# A nanobody against the flagellar rod protein FlgB

The target was FlgB, a flagellar basal body rod protein from Actinomycetes, in a sequence that may represent a single domain: MLESVTSSALISALDGLALRQRSIAENIANVNTPDYHAKRVRFEDELRAAVESGSGTVSPTVQRSLEPTRLNGNNVNLDTETLSNIDTVLRFQFASQAIGGQAASISKAIGQASA

The starting binder was this nanobody (VHH): QVQLVESGGGPVEAGGSLRLSCAASGRTSNIFAMAWFRQAPGKEREFLSVLRILTNIASIADSVKGRFTMSRDPAKITVYLQMNGLKPEDTAVYYCAASKTFRVGGLTRPEEYGDWGQGTQVTVSS

In silico complex, binder last:
């Protein structure tokens, strides 16, 4: 009852996208911080593999960006981060709507009554 | 390091209510999920509920759905388990657990959690 394979995958995708969004926000907040390197979050290949196997555990990869550094050692590329932010927000909205379409199993379980 | 401290346990009569809390401290920015488990004597740890911190999505085990509710303090990493309609069968040590790793799946198994509290005893008398 708590999950179908589709519902579990969508909830996991939301978690991955939220992690990516946090990393993007952190990068943007540090656009002028000396020696800061942007972080990148990848999880889609691992999520796909876990869904195909029916297994549970995968760890997403948080890696440092390979963008060129500026004189102050910072490699945040604001254009790249902005585009990634837009893509991440859109994917989050799509996954949230897909979960809403499965409201019979997910809405009851998300504990929104506690808010 | 993450430290988890449960509180709110104790004796209660059947039909009563308790609210457990779990305060997380230390390096809490990496916490991905927090969960409640319980372990009765001679039994394995039983999943009760999980809250996914980044999305605020909660899941409750079917065995306690309708009686137990999980929630969090919006300002800090403190989670609560409101337990209503308690039965003698609910007698157990209740544990708070945290995972710092993104995981695919329901997060219902104890091995998916790397940090555990000491537990708080709940004893339901008939």
């Amino acid at each position: 009852m708590l999950e179908s394979v589709t519902s579990s995958a969508l909830i996991s995708a939301l978690d991955g996208l939220a992690l990516r969004q946090r990393s993007i926000a952190e990068n943007i907040a540090n656009v002028n911080t000396p020696d800061y390197h942007a972080k990148r979050v990848r999880f889609e290949d691992e999520l796909r593999a876990a869904v195909e196997s029916g297994s549970g555990t995968v760890s997403p990869t948080v890696q440092r960006s390979l963008e060129p550094t500026r004189l102050n050692g910072n490699n945040v590329n604001l254009d790249t981060e902005t585009l990634s932010n837009i893509d991440t927000v859109l994917r989050f909205q799509f996954a949230s709507q897909a979960i809403g379409g499965q409201a019979a199993s997910i809405s009851k379980a998300i504990g929104q009554a506690s808010a | 390091q993450v430290q988890l401290v449960e509180s709110g346990g104790g004796p209660v009569e059947a039909g009563g209510s308790l609210r457990l809390s779990c305060a997380a401290s230390g390096r809490t920015s990496n916490i991905f999920a927090m969960a409640w488990f319980r372990q009765a004597p001679g039994k394995e740890r039983e999943f009760l509920s999980v809250l996914r911190i980044l999305t605020n999505i909660a899941s409750i085990a079917d065995s306690v759905k309708g009686r137990f509710t999980m929630s969090r303090d919006p300002a800090k990493i403190t989670v609560y388990l409101q337990m209503n309609g308690l039965k003698p069968e609910d007698t157990a040590v209740y544990y708070c657990a945290a995972s710092k790793t993104f995981r695919v799946g329901g997060l219902t198994r104890p091995e998916e959690y790397g940090d555990w509290g000491q537990g708080t005893q709940v004893t339901v008398s008939s």

The site included a target helix bearing hydrophobic Ile11, Leu14, Ala18 and Leu19 alongside polar Ser12 and charged Asp15 and Arg22. Helical Leu47, Ala50, Val51 and Phe92 also belonged to it, as did Phe43 and the loop stretches from Gly54 to Pro60 and Ile106 to Ala109.

All the binding effects and structures described here were computed, and none was measured. Residues are numbered sequentially along each chain, without an antibody numbering scheme, and CDR1, CDR2 and CDR3 are the nanobody's binding loops. The starting design could not be placed reliably on the target.

## CDR2 and CDR3 around target Asp15

The first mutant changed binder Arg52 to Tyr in CDR2, and the predicted effect was negative. Neither it nor the starting design had a dependable pose, so contacts could not explain the difference. Arg52 stayed.

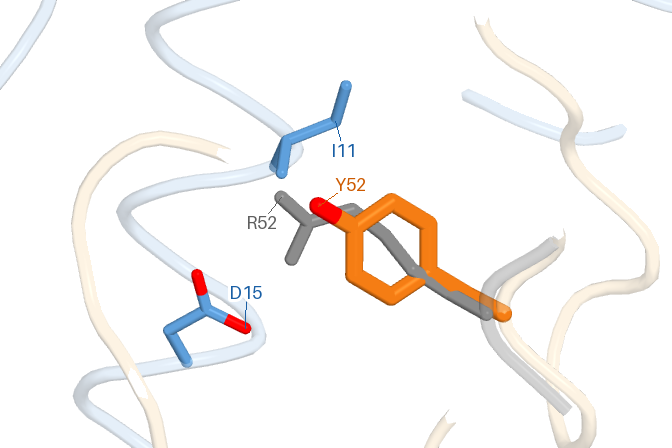
Binder Arg52 to Tyr near target Ile11 and Asp15, with the old binder laid onto the new pose (old side chain gray, new one orange, target residues blue). Throughout, dashed lines are the polar contacts of just the one model drawn; the text follows the consensus of the predictions, so the two can differ.

Changing binder Phe102 to Met in CDR3 had a positive predicted effect. A credible pose emerged, with Met102 against target Asp15, Val58 and Pro60 and a hydrogen bond joining its backbone to that of Val58. Flexible methionine may have fitted where a rigid ring could not. This mutant became the best design so far.

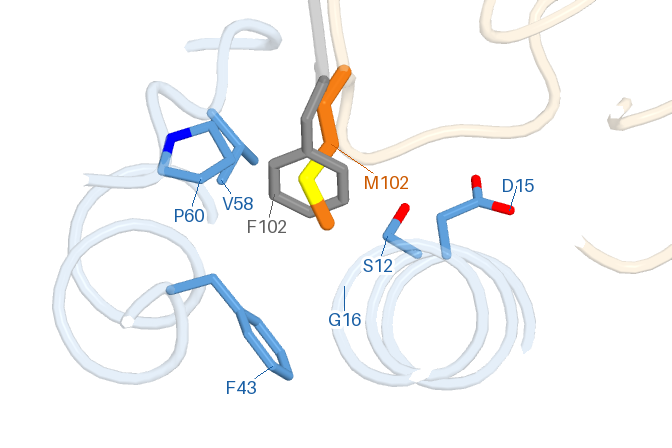
Binder Phe102 to Met among target Ser12, Asp15, Gly16, Phe43, Val58 and Pro60.

On that background, binder Ala58 to Thr in CDR2 was predicted to be neutral. Alanine had rested against target Ala109 and shared a backbone hydrogen bond with target Ser107, whereas threonine only grazed Ala109. Packing of binder Arg52 on target Asp15 and of binder Val104 on target Leu47 also disappeared. These losses apparently cost little, but the edit was not kept.

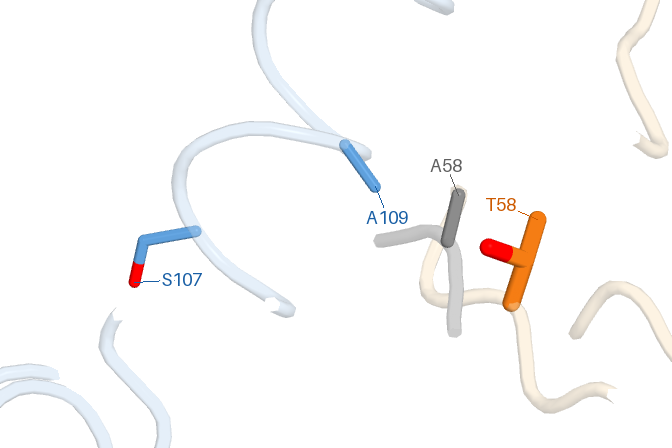
Binder Ala58 to Thr beside target Ser107 and Ala109.

For binder Arg52 to Asn, the predicted effect was strongly negative. Arginine had lain against target Ile11 and Asp15 and formed a salt bridge with the latter, and without it the binder had no reliable placement. Asparagine, short and uncharged, probably supplied neither the reach nor the attraction. Arg52 was retained.

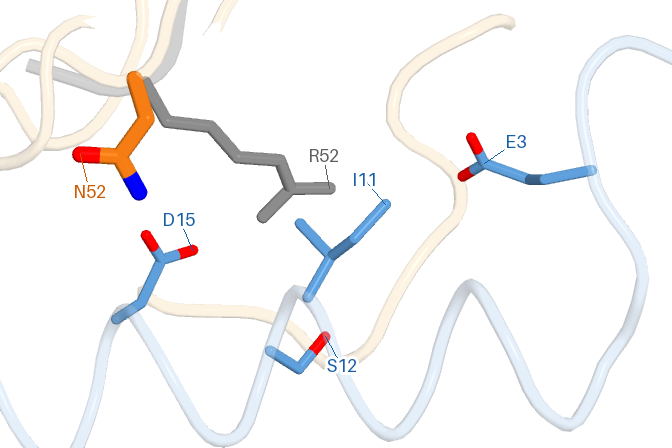
Binder Arg52 to Asn, laid onto the earlier pose, with target Glu3, Ile11, Ser12 and Asp15.

## Beside the target loops at Gly56 and Ile106

Binder Arg103 to Thr in CDR3 left the prediction essentially unchanged and was set aside. The backbone hydrogen bond to target Ser12 survived, while arginine's contact with target Gly56 was lost, as was that of binder Val104 with target Leu47. The long, charged side chain seemed dispensable here.

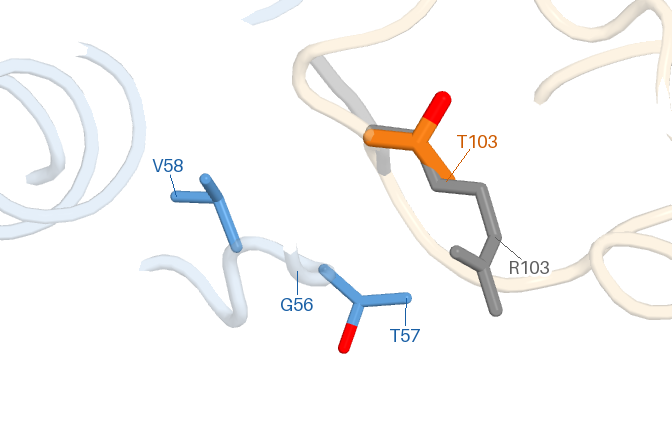
Binder Arg103 to Thr beside target Gly56, Thr57 and Val58.

The edit of binder Ser59 to Ile in CDR2 had a neutral predicted effect. Serine had brushed target Ser105 and Ile106, and isoleucine brushed target Ile11 instead, so the added hydrophobic bulk found little to lie against. Binder Arg52 and Val104 lost their packing on target Asp15 and Leu47, respectively. The binder kept Ser59.

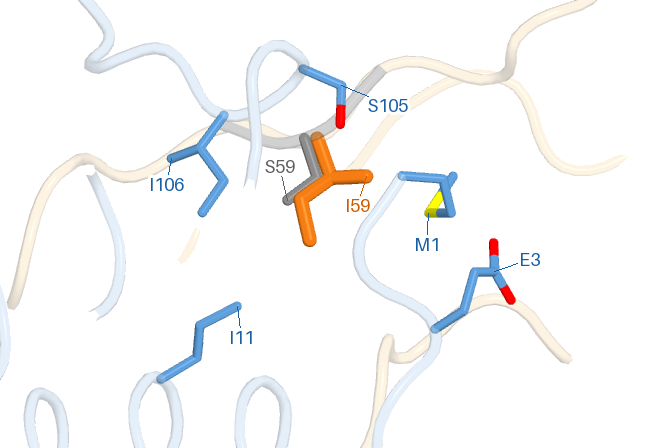
Binder Ser59 to Ile with target Met1, Glu3, Ile11, Ser105 and Ile106.

Binder Ile57 to Leu, also in CDR2, made no appreciable predicted difference. Faint contacts with target Leu14 and Ile106 through Lys108 gave way to firmer ones with Ile106 and Lys108, while binder Val104 parted from target Leu47. Closer packing on this loop brought no net gain, and Ile57 remained.

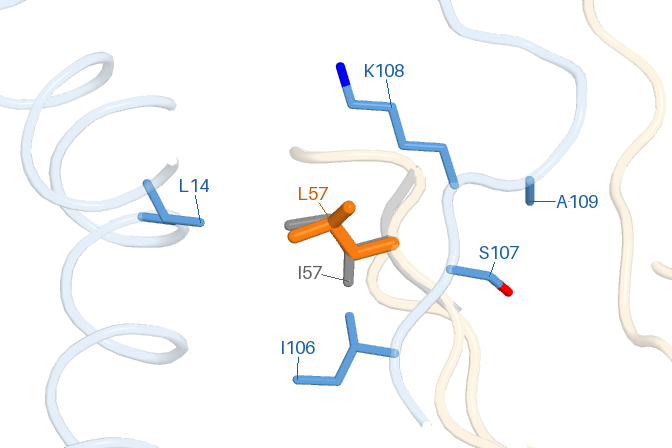
Binder Ile57 to Leu near target Leu14 and Ile106 through Ala109.

With binder Arg103 to Ser, the predicted effect was positive. Serine kept the backbone hydrogen bond to target Ser12 and gave up the contact with target Gly56. The pose shifted, bringing binder Phe32 against target Leu19 and Pro60 and binder Met102 against target Ser12, although binder Val104 left target Leu47.

Threonine had also removed the charge without helping, so serine's smaller, unbranched shape may have been what let the binder settle. The best design so far now carried Met102 and Ser103.

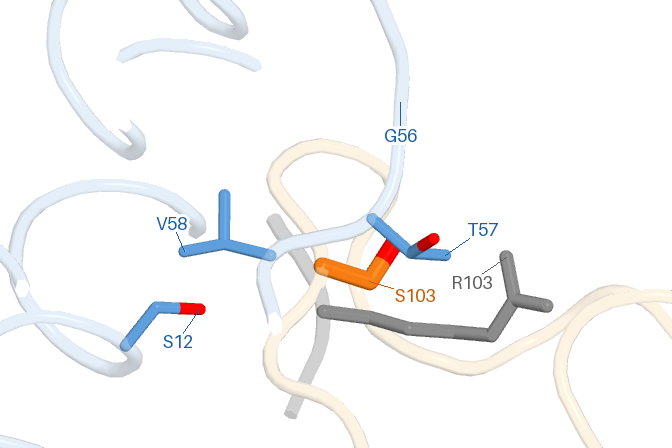
Binder Arg103 to Ser with target Ser12, Gly56, Thr57 and Val58.

## Across the three binding loops

The next mutant combined binder Phe32 to Tyr in CDR1, Asn56 to Thr in CDR2 and Gly106 to Leu in CDR3, with a strongly negative predicted effect. Phe32 had contacted target Asp15, Leu19 and Pro60, Asn56 had met target Ala109, and Gly106 had skimmed target Ser8. No trustworthy pose remained. The added hydroxyl or the bulky leucine might have crowded the interface, but no single edit could be blamed, and all were discarded.

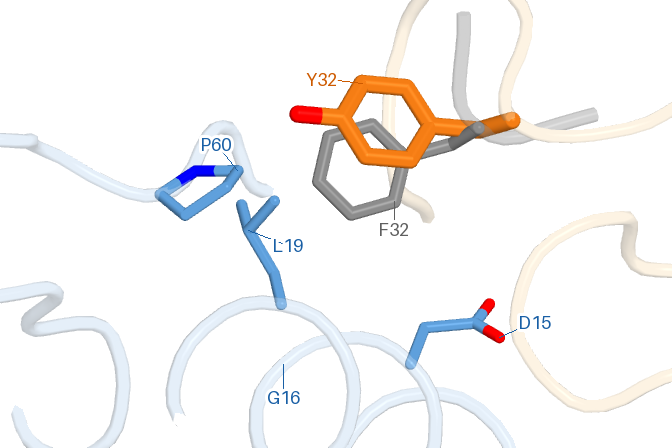
Binder Phe32 to Tyr near target Asp15, Gly16, Leu19 and Pro60.

Within CDR3, binder Ser103 to Thr, Val104 to Ser and Gly105 to Val were made together. The predicted effect was large and negative, and the mutant, which lacked a convincing pose, was dropped. Ser103 had made its backbone bond to target Ser12, and Gly105 had lightly touched target Ser8. Val104 had nestled against target Ala50, Val51, Ser55 and Gly56, bonding backbone to backbone with Gly56. Losing that hydrophobic side chain, stiffening the loop or undoing the gain from Ser103 could each have contributed.

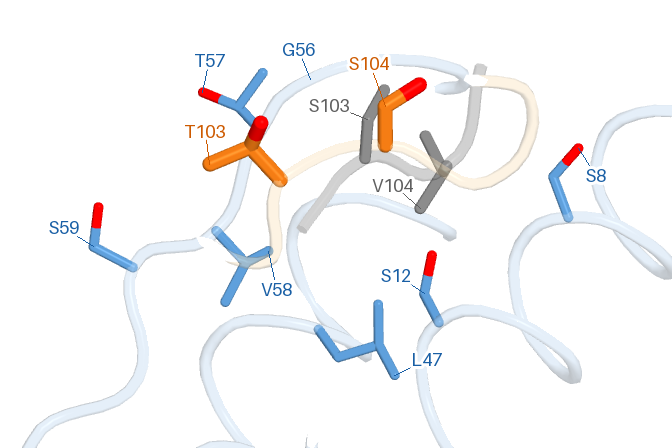
Binder Val104 to Ser and Ser103 to Thr, laid onto the earlier pose, near target Ser8, Ser12, Leu47 and Gly56 through Ser59.

Binder Thr55 to Asp, Ile57 to Pro and Val104 to Ser together had a sharply negative predicted effect. Thr55 had lain on target Leu14, Ile57 had grazed target Ile11, Leu14 and the Ile106 loop, and Val104 had covered the patch at target Ala50 and Val51. The pose became uncertain, and the edits were rejected. Serine at 104 was shared with the previous mutant, which made it a suspect, but a charge beside leucine or a proline in CDR2 could also have done harm.

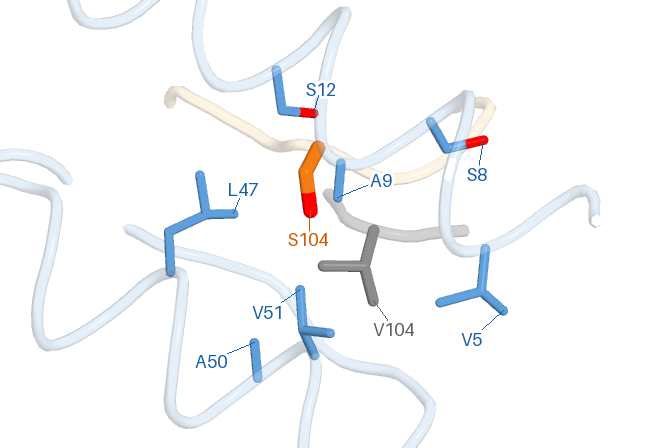
Binder Val104 to Ser, laid onto the earlier pose, near target Val5, Ala9, Leu47, Ala50 and Val51.

## The target helix from Ile11 to Arg22

In CDR1, binder Ser29 to Tyr was neutral in the prediction. Serine had scarcely reached target Arg22, whereas tyrosine leaned on it and made a backbone hydrogen bond to it. The extra contact did not translate into an advantage, so Ser29 stayed.

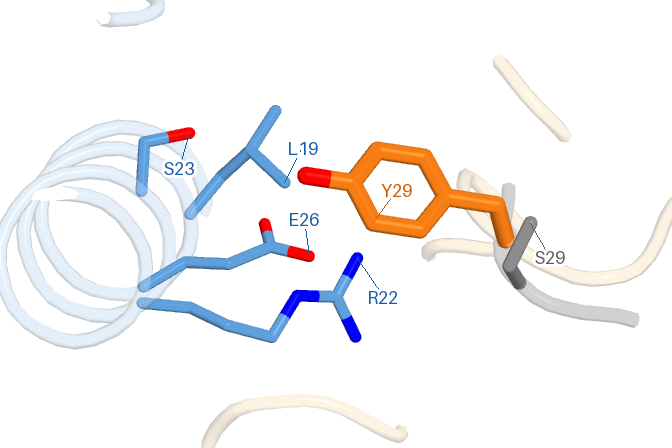
Binder Ser29 to Tyr beside target Leu19, Arg22, Ser23 and Glu26.

A change of binder Leu54 to Arg in CDR2 gave a negative predicted effect. Both side chains lay against target Ala18 and Leu19, but arginine brought a positive charge close to target Arg22. Repulsion there, on a patch better suited to a nonpolar partner, was the likely cost. Leu54 was kept.

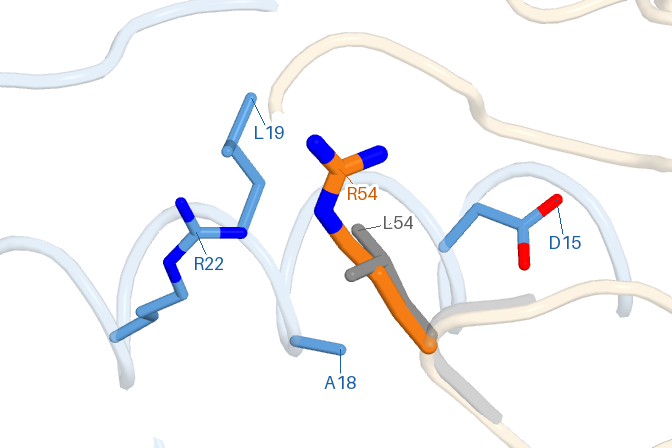
Binder Leu54 to Arg with target Asp15, Ala18, Leu19 and Arg22.

Binder Arg52 to Tyr was then tried with Met102 and Ser103 in place, and its predicted effect was strongly negative. Arginine had provided contact with target Ile11 and the salt bridge to target Asp15, while the mutant could not be positioned reliably and was discarded. Both a small and a large neutral replacement had now fared poorly, suggesting that the charge mattered.

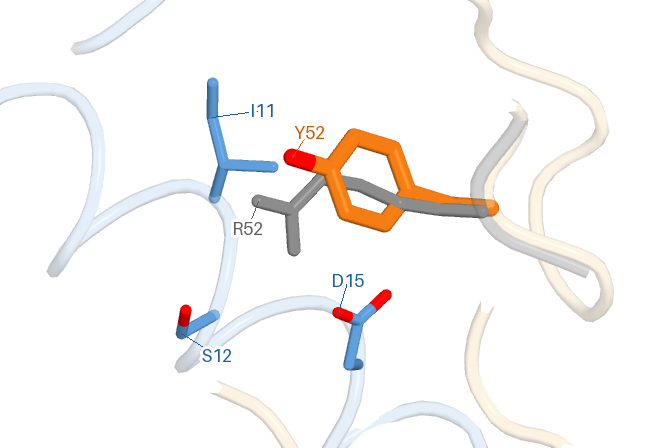
Binder Arg52 to Tyr, laid onto the earlier pose, near target Ile11, Ser12 and Asp15.

## Around the target loop from Gly54 to Pro60

Binder Thr101 to Val in CDR3 had no clear predicted effect and was not adopted. The two similarly shaped residues both rested on target Thr57, suggesting that the binder's hydroxyl contributed little there.

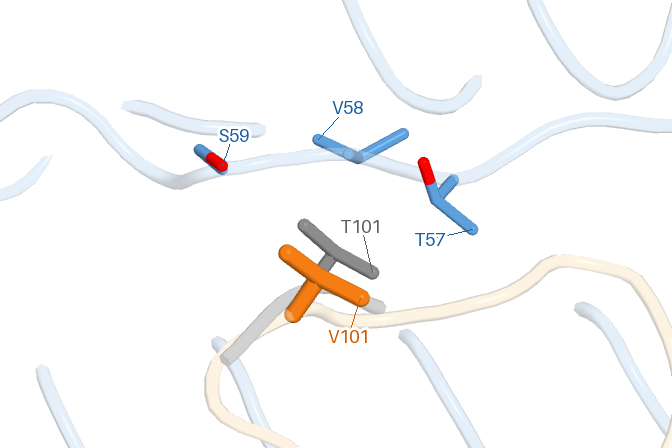
Binder Thr101 to Val beside target Thr57, Val58 and Ser59.

Combining binder Phe32 to Leu, Ser99 to Thr and Thr101 to Val gave a strongly positive predicted effect. Leu32 kept phenylalanine's contact with target Pro60 but not those with target Asp15 and Leu19. Val101 reached target Ser59 as well as Thr57, and position 99 in CDR3 had no consistent target contact before or after. Elsewhere, binder Ile57 settled onto target Ile11, and binder Glu112 onto target Thr57.

Since Val101 alone had been neutral, the gain presumably required at least one of the other edits, perhaps through a subtle reshaping of the loops. All three were carried into the best design so far.

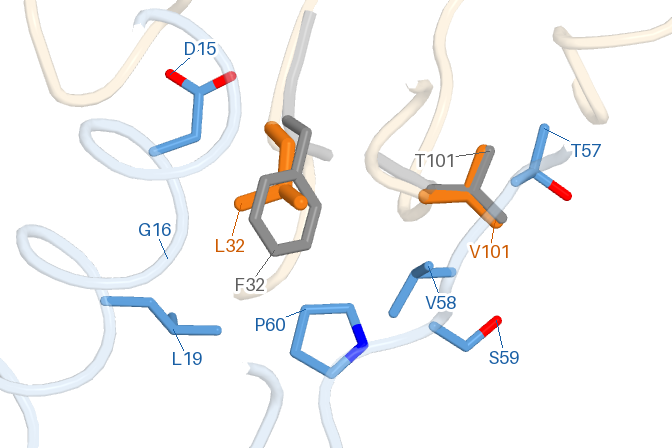
Binder Phe32 to Leu and Thr101 to Val near target Asp15, Leu19 and Thr57 through Pro60.

For binder Ser29 to Tyr, Val104 to Ile and Arg109 to Ser together, the predicted effect was neutral. Tyr29 kept the backbone bond that serine by now made to target Arg22, lay against that residue and hydrogen-bonded to target Ser23 and Glu26. Ile104 still met target Ala50, Val51 and Ser55 and added Ala9 and Gly54, but lost valine's packing and backbone bond with Gly56. Position 109 in CDR3 made no lasting target contact either way.

Binder Asn30 and Leu32 also gained contact with target Leu19, while binder Glu112 left target Thr57. Gains and losses may have cancelled, and the edits were not kept.

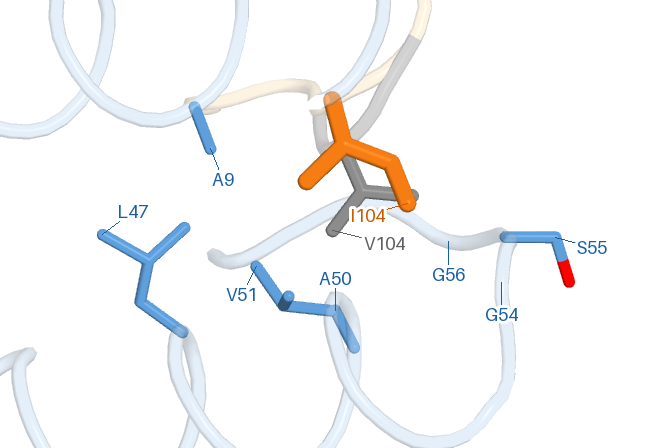
Binder Val104 to Ile among target Ala9, Leu47, Ala50, Val51 and Gly54 through Gly56.

## The whole interface

The best design overall carried Phe32 to Leu, Ser99 to Thr, Thr101 to Val, Phe102 to Met and Arg103 to Ser. Their combined predicted effect relative to the start was strongly positive, though the interface was modelled with only moderate confidence.

Its sequence was: QVQLVESGGGPVEAGGSLRLSCAASGRTSNILAMAWFRQAPGKEREFLSVLRILTNIASIADSVKGRFTMSRDPAKITVYLQMNGLKPEDTAVYYCAATKVMSVGGLTRPEEYGDWGQGTQVTVSS

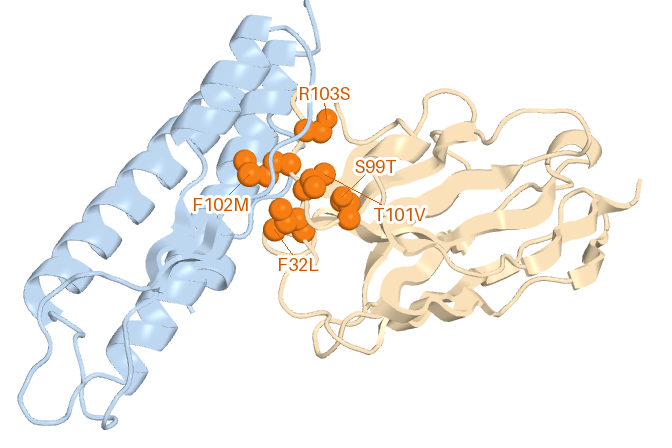
The final complex, with the target pale blue, the binder pale orange and side chains that differ from the start as orange spheres.

In CDR3, the predictions favored a flexible hydrophobic methionine at binder position 102, reaching target Ser12, Gly16, Phe43, Leu47 and Pro60, followed by a small serine at 103. Valine at 104 covered target Ala50 and Val51, and isoleucine was tolerated there in combination. The backbone of binder residues 102 to 104 added hydrogen bonds to target Val58, Ser12 and Gly56. Binder Leu32, Thr99 and Val101 were favored as a group.

Along the target helix, the predictions favored a long, positive arginine at binder position 52 opposite target Asp15, and a nonpolar leucine at 54 against target Ala18 and Leu19. Extra contacts from binder Tyr29 or Leu57 brought no evident benefit. The changes to avoid were removing the charge at 52, placing a positive charge at 54 near target Arg22 and, less certainly, making 104 polar or replacing the CDR3 glycines at 105 and 106 with bulkier residues.